The starting design was an 84-residue minibinder that sat with its third and fourth helices against two helices of the flagellar protein FliJ from Hyphomicrobiales, and against the loop joining them.

The target: MLEAQIFELQRRETELERQKRELMSVANEYIGGYGKFVELLASKSRRLEEELALVRQNRLKLAVRLLDEARRLKLFGRLRERVEVVVRRQEEAKDLNRLIDLLGAKQAARLP

The starting binder: QTLADAIRKAKEIIKGAKPESKRRALRVIARYEKIADELDDGDSEEAKSTNRVQAWKFLFAAGDELRDDEATYNKIADLYKEFL

A model of the two together, with the target as the first chain:
Amino acid sequence: MLEAQIFELQRRETELERQKRELMSVANEYIGGYGKFVELLASKSRRLEEELALVRQNRLKLAVRLLDEARRLKLFGRLRERVEVVVRRQEEAKDLNRLIDLLGAKQAARLP
Amino acid sequence: QTLADAIRKAKEIIKGAKPESKRRALRVIARYEKIADELDDGDSEEAKSTNRVQAWKFLFAAGDELRDDEATYNKIADLYKEFL
Repeated sequence: MLEAQIFELQRRETELERQKRELMSVANEYIGGYGKFVELLASKSRRLEEELALVRQNRLKLAVRLLDEARRLKLFGRLRERVEVVVRRQEEAKDLNRLIDLLGAKQAARLP
Repeated sequence: QTLADAIRKAKEIIKGAKPESKRRALRVIARYEKIADELDDGDSEEAKSTNRVQAWKFLFAAGDELRDDEATYNKIADLYKEFL
């Protein structure tokens, strides 16, 4: 779900960047202009920049959350591996002790 | 909303324009009608983007020729806002 939200924000960001390029191509033809048309273009450009900044900020927040979740899963996996090694070593030590006890009992049975 | 749509709507708006302002606006319309004939009418995002940008440029140019006719100028500016 987090990845899907990041993907959708990336799609929105790409669309907003395209709209920005379209507005800039018109603005370049009218550099130094003034009047109602220039005001409307400037107003639209400002709103576009504000929305783009918010989308980028939200995408960054979600990306940080995704990385944190990935780190937690990776650390959890490492801890699990360490516990498994410890358990295996304990079982090996128990098996060795059983063998030592068996060998001791076998020697005792040979002595009268 | 295409350049052709913008031209059609602008033609209706300028019917009420002052004669000299209307004449100047009609020259802009003629220029952009030629551009509209040359534009790619495809459904690609690039073709649609080009068409939108040309519509905006047209309305700006038409509005500029109507500055001395405030009522008509404001109507073209409202159309520009709608297209933008």

Every structure and binding outcome here was computed; none was measured.

On binder helix 3, Glu45, Arg52 and Lys57 formed salt bridges with target Arg18, Glu22 and Glu29, respectively, while Trp56 lay against target Glu22, Leu23 and Val26. Binder Phe60, Tyr73, Ile76, Ala77 and Tyr80 gathered around target Phe37. Each step made several swaps in the best design so far, the parent.

In the first step, the predicted grip of the Q54N/F60S/Y80R/K81Q variant loosened sharply, and the binder could not be placed reliably. Binder Phe60 and Tyr80 had both covered target Phe37, so trading their rings for a small polar group and a charge probably stripped away hydrophobic packing.

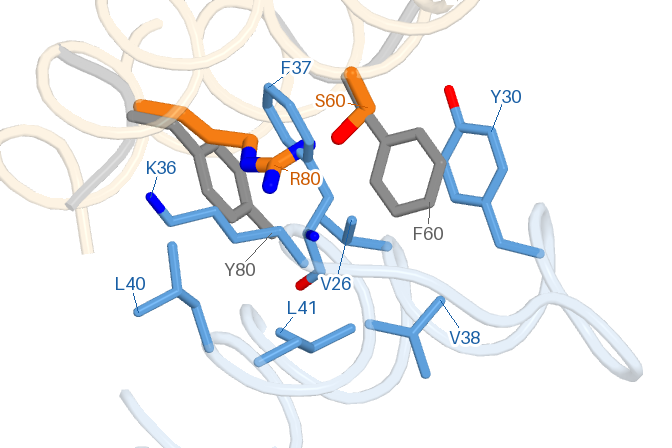
F60S/Y80R laid onto the parent's pose near target Tyr30, Phe37 and Leu40, with old side chains gray, new ones orange and target residues blue. Here and below, any dashes link polar atoms that lie close in one sampled model; some don't hold up in repeat predictions, and the text doesn't count them.

With R52L/W56F/R67W/K81R in place, the modelled binder fell far short of the parent, with no dependable pose. Leucine could not keep binder Arg52's salt bridge to target Glu22, and phenylalanine offered less surface than Trp56; either may have mattered.

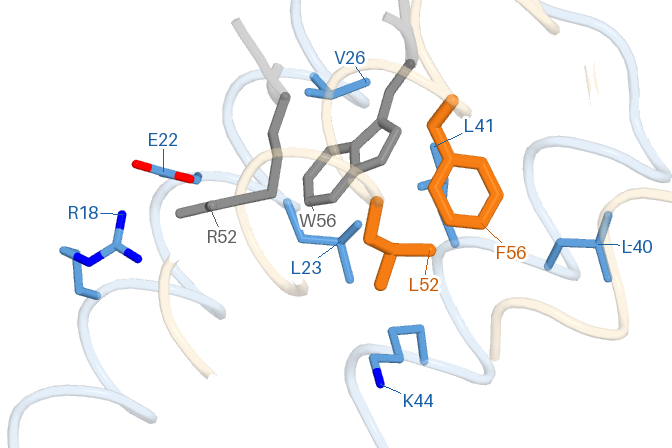
W56F/R52L beside target Arg18, Glu22, Leu23 and Val26.

The computed effect of S49I/L59R/Y73F/K81F on binding was strongly negative, and the docking became uncertain. Binder Ser49 and Tyr73 had hydrogen-bonded to target Glu22 and the Lys36 backbone, respectively. Both lost their hydroxyls, while the new arginine may have brought charge too near target Phe37.

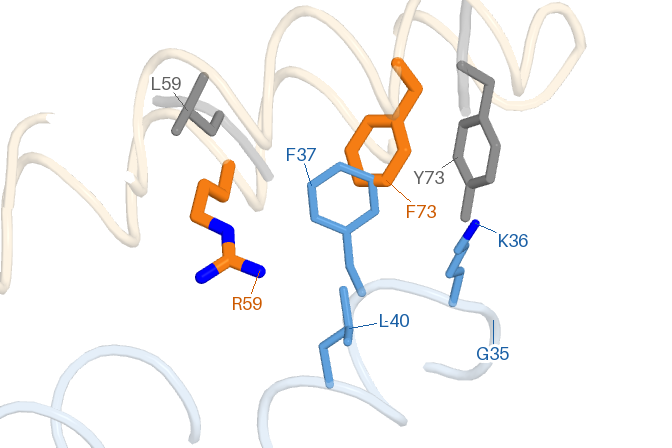
Y73F/L59R laid onto the parent's pose near target Lys36 and Phe37.

Next came mutant N51Q/I76M/Y80F, and predicted binding was enhanced. On binder helix 4, Met76 still touched target Phe37, and Phe80 reached target Leu41 as well as Phe37 and Leu40. Binder Phe60 also gained that leucine, while Gln51 stayed off the interface. A ring without a hydroxyl plausibly suited this oily patch, though no swap was tested alone. This variant became the parent.

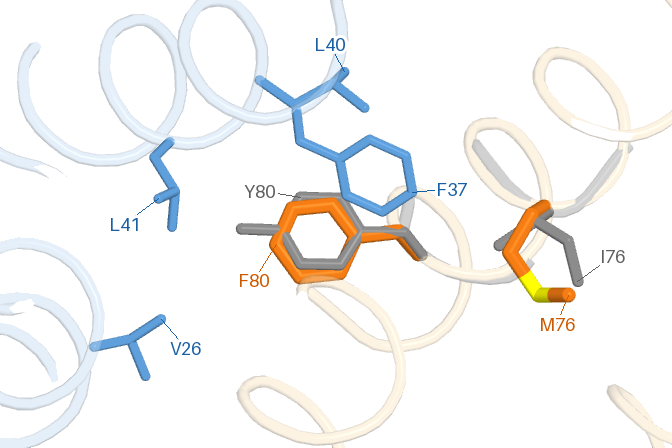
Y80F/I76M with target Phe37, Leu40 and Leu41.

Relative to the parent, K48Q/Q54N/F83L left the modelled association about the same. None of these binder positions had a lasting target contact before or after, which probably explained the tolerance. The swaps were not kept.

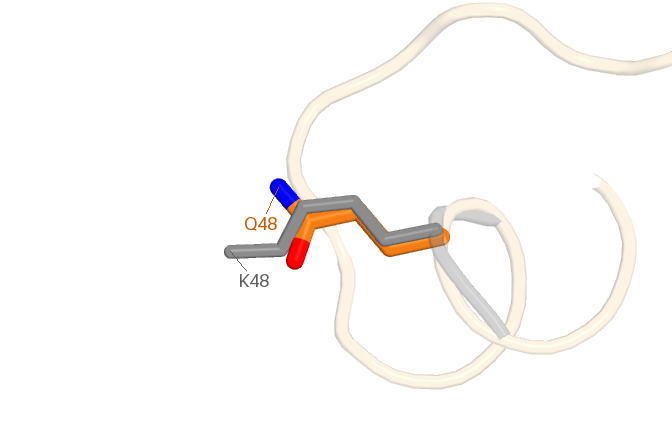
K48Q, with no target residue near enough to draw.

The expected grip of the K57R/Y73W/L84H variant was much looser, with no trustworthy placement. Tryptophan may have been too bulky where binder Tyr73 met target Lys36 and Phe37, and histidine was a more polar partner than binder Leu84 for target Leu40 and Leu41.

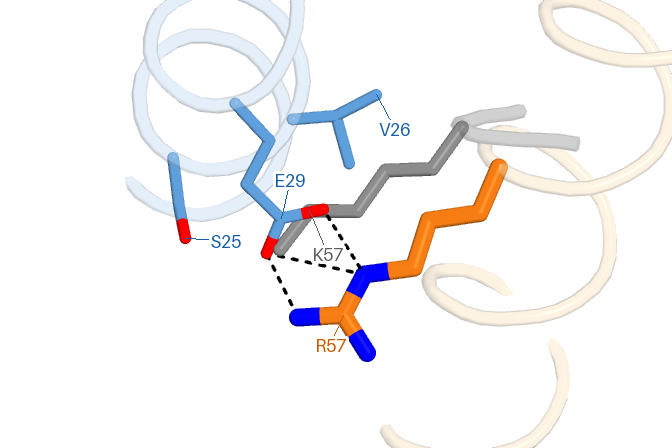
K57R beside target Ser25, Val26 and Glu29.

With Q51N/W56L/A62M/M76I in place, the binder was predicted to underperform the parent. Binder Leu56 kept target Val26 but no longer reached Glu22 or Leu23, suggesting that the broad tryptophan ring mattered. Two earlier swaps were also reversed, so the blame could be shared.

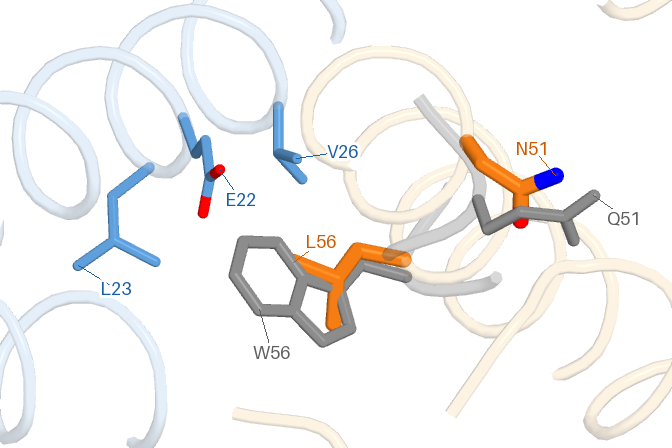
W56L/Q51N with target Glu22, Leu23 and Val26.

The effect of E20D/W56M/F80R/K81Q on modelled binding was severely negative, and no clear pose emerged. The binder lost rings at both 56 and 80, and arginine seemed ill suited to the nonpolar surface of target Phe37, Leu40 and Leu41.

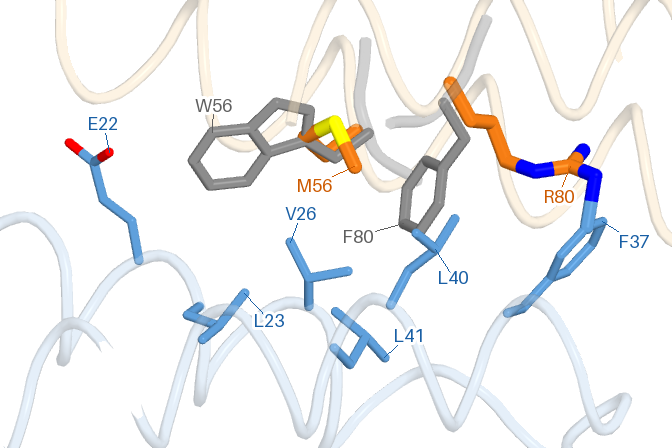
W56M/F80R near target Leu23, Val26, Phe37 and Leu40.

For mutant A77M/K81R/L84G, computed binding was greatly diminished and the placement doubtful. Binder Ala77 had sat against target Lys36 and Phe37, where methionine may not have fitted, and Gly84 had no side chain to offer target Leu40 and Leu41.

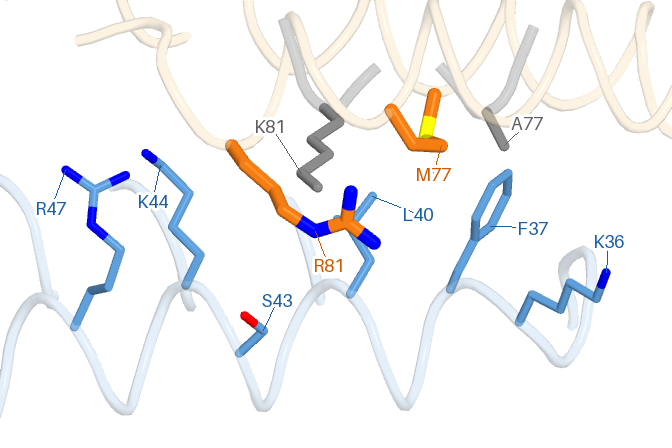
A77M/K81R near target Lys36, Phe37, Leu40 and Arg47.

Relative to the parent, R52Q/V53I/K57P/N74H greatly weakened the predicted association, leaving the pose unresolved. The binder gave up the charges that paired with target Glu22 and Glu29, and proline, lacking a backbone amide hydrogen, probably disturbed helix 3.

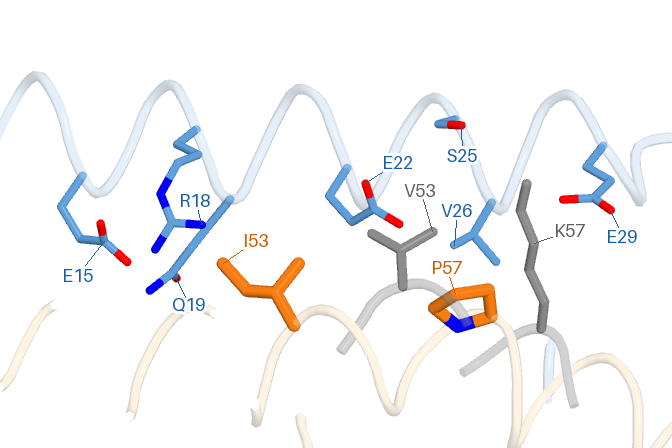
K57P/V53I beside target Glu22, Val26 and Glu29.

The modelled grip of the K18S/E38Q/D68G/K81E variant tightened. On binder helix 4, Glu81 still rested on target Leu40 but added a hydrogen bond to Ser43 and a salt bridge to Arg47, a charge that lysine could not complement. In the binder's loop, Gly68 gained a backbone hydrogen bond with target Tyr34; binder Ser18 and Gln38 made no regular contact.

The pose also moved. Binder Ser49 reached target Arg18, and binder Trp56 left target Glu22 and now spanned both target helices. Charge pairing and loop freedom may both have helped, and all four swaps passed into the new parent.

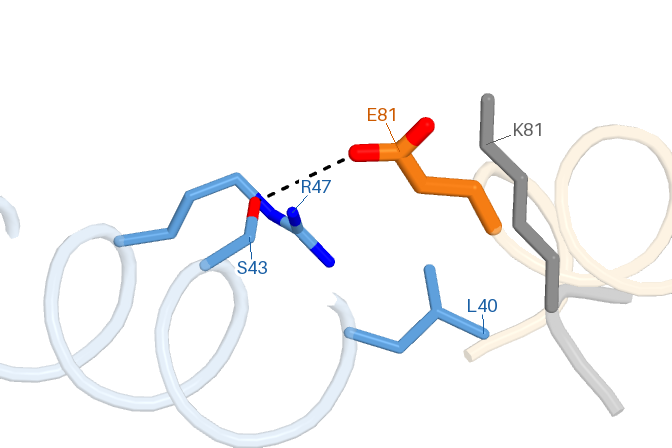
K81E with target Leu40, Ser43 and Arg47.

With W56V/Y73W/N74Q/E81Y in place, the design was expected to bind far less well than this parent, and had no settled pose. Valine could hardly span the target's helices as binder Trp56 had, and Tyr81 lacked the charge to pair with target Arg47.

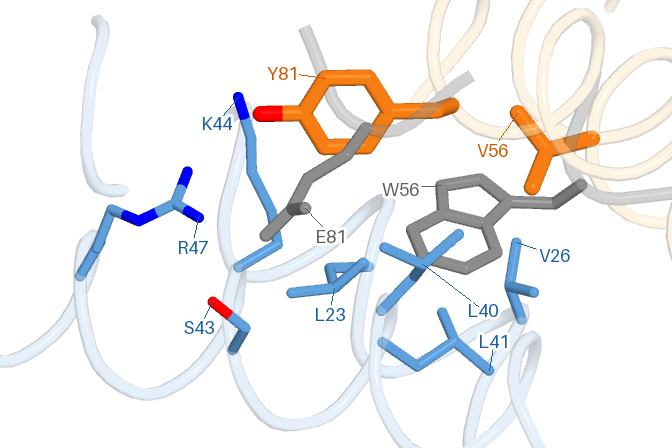
W56V/E81Y near target Leu23, Val26, Leu40 and Arg47.

The predicted effect of R52K/R67I/G68M on binding was heavily negative. Binder Lys52 kept the salt bridge to target Glu22 but lost Gln19. Binder Arg67 had bonded to the backbone of target Gly32 and, like binder Gly68, engaged target Tyr34. Their replacements held neither, and the pose shifted, perhaps because the target loop had been released.

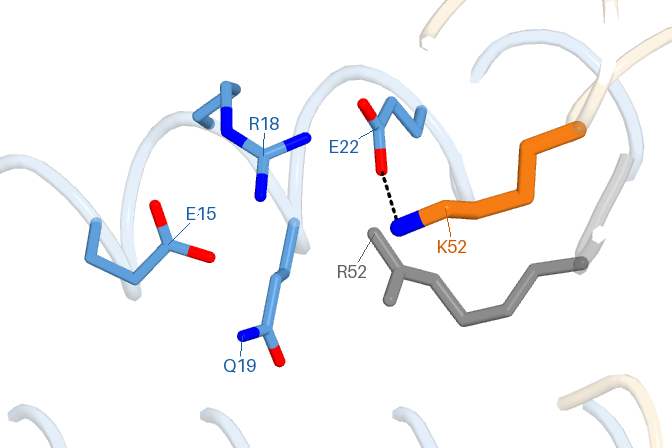
R52K beside target Arg18, Gln19 and Glu22.

In mutant S49D/L59F/A77I, modelled binding was much diminished, with no convincing docking. Binder Ser49 had hydrogen-bonded to target Arg18 and Glu22, and aspartate risked repelling the latter. The larger side chains at binder 59 and 77 may have crowded target Phe37 and Leu40.

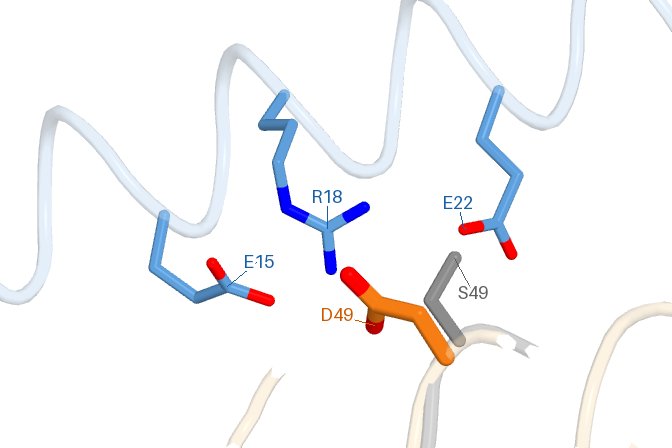
S49D laid onto the parent's pose near target Glu15, Arg18 and Glu22.

Compared with the parent, R52K/K57N/G68L/A77V weakened the computed association by a wide margin. In a shifted pose, binder Asn57 hydrogen-bonded to target Glu29 and Tyr30, and binder Val77 met target Lys36 and Phe37 instead of Leu40. Those contacts apparently could not make up for binder Leu68 letting go of target Tyr34 and binder Trp56 leaving target Phe37.

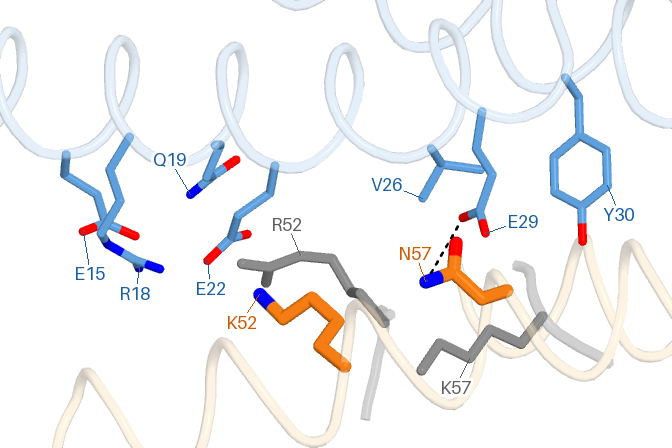
R52K/K57N with target Glu22, Glu29 and Tyr30.

The predicted grip of the E45H/W56F/E70S/N74Q variant loosened. Binder Phe56 touched only target Leu23 and Val26, losing tryptophan's reach to the other helix. Binder Ser70 gave up target Tyr34 and Gly35, and binder Gln74 merely grazed target Lys36. The pose moved, and any of these losses could have contributed.

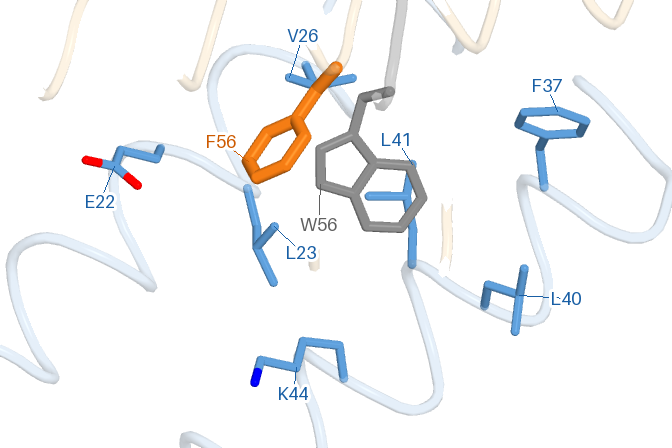
W56F among target Leu23, Val26, Phe37 and Leu41.

With E45Q/E70Y/Y73G/L84W in place, the modelled binder badly underperformed the parent. As the pose changed, binder Trp84 found target Leu23, Lys44 and Leu48, but binder positions 70 and 73 came away from target Tyr34 and Gly35. New packing at the binder's tail seemingly could not replace that hold on the loop.

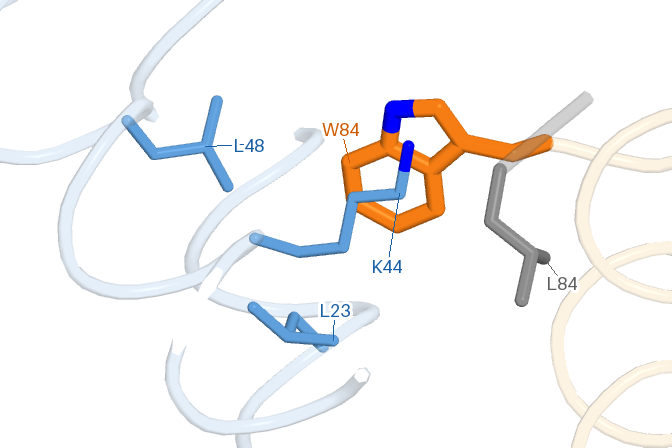
L84W with target Leu23, Lys44 and Leu48.

The effect of E45F/W56F/E70V on expected binding was sharply negative. The binder again lost Trp56's broad ring and Glu70, which had lain against target Tyr34 and Gly35. Without a credible pose, no new contacts could explain the size of the drop.

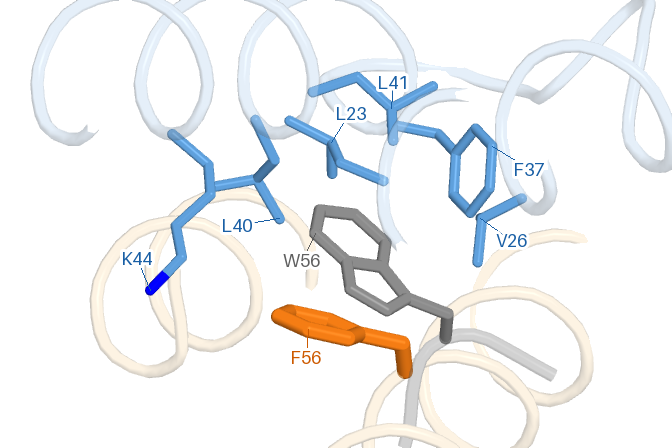
W56F laid onto the parent's pose near target Leu23, Val26 and Phe37.

For mutant A47S/A62M/R67K, predicted binding was diminished. Binder positions 47 and 62 stayed off the interface, while Lys67 lost arginine's hydrogen bond to the target Gly32 backbone and only brushed Tyr34. The pose shifted too. Arginine's flat, hydrogen-bonding end may have mattered beyond its charge, though the other swaps could have acted indirectly.

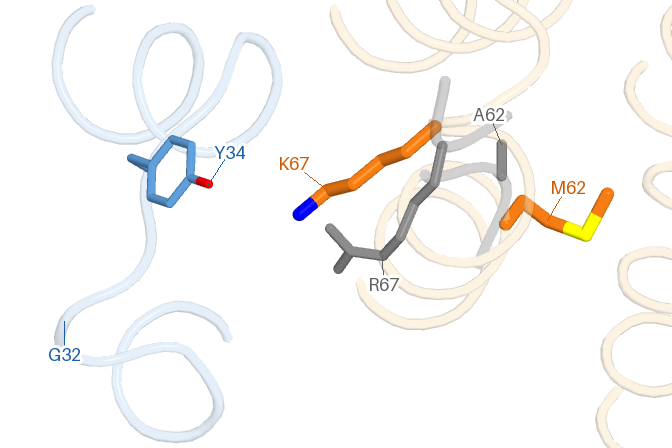
R67K/A62M with target Gly32 and Tyr34.

The best design therefore combined N51Q/I76M/Y80F with K18S/E38Q/D68G/K81E. It was predicted to bind far better than the start, with a confidently modelled interface.

Its sequence: QTLADAIRKAKEIIKGASPESKRRALRVIARYEKIADQLDDGDSEEAKSTQRVQAWKFLFAAGDELRGDEATYNKMADLFEEFL

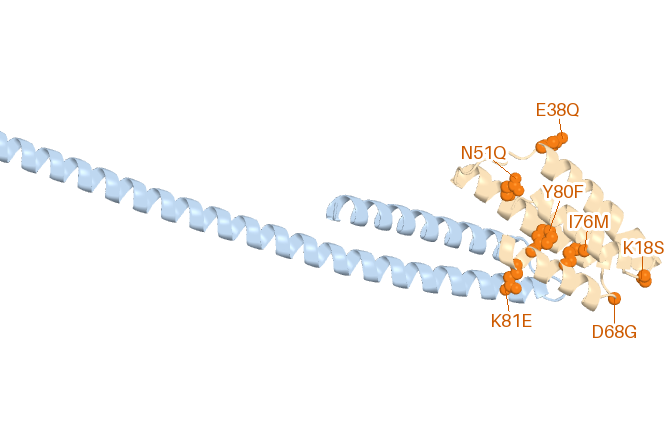
The final complex, with the target pale blue, the binder pale orange and side chains changed from the start as orange spheres.

So what did this target want? Because swaps always came in groups, the lessons were inferences. At the centre, the predictions favored hydrophobic cover: binder Trp56 reaching from target Leu23 and Val26 across to Phe37 and Leu41, binder Phe60 and Tyr73 around target Phe37, and a small alanine at binder 77. Binder Met76 and Phe80 arrived with a gain, although neither was among the final contacts.

Around that centre, they favored matched polar groups, with binder Ser49 and Arg52 facing target Glu22, and binder Glu81 facing target Ser43 and Arg47. They also favored a hold on the target's Tyr34 loop through binder Arg67, Gly68 and Glu70. The changes to avoid in the binder, by these predictions, were shrinking Trp56, putting charge against the hydrophobic patch, adding bulk at 68 or 77, placing proline in helix 3, and giving up the loop contacts.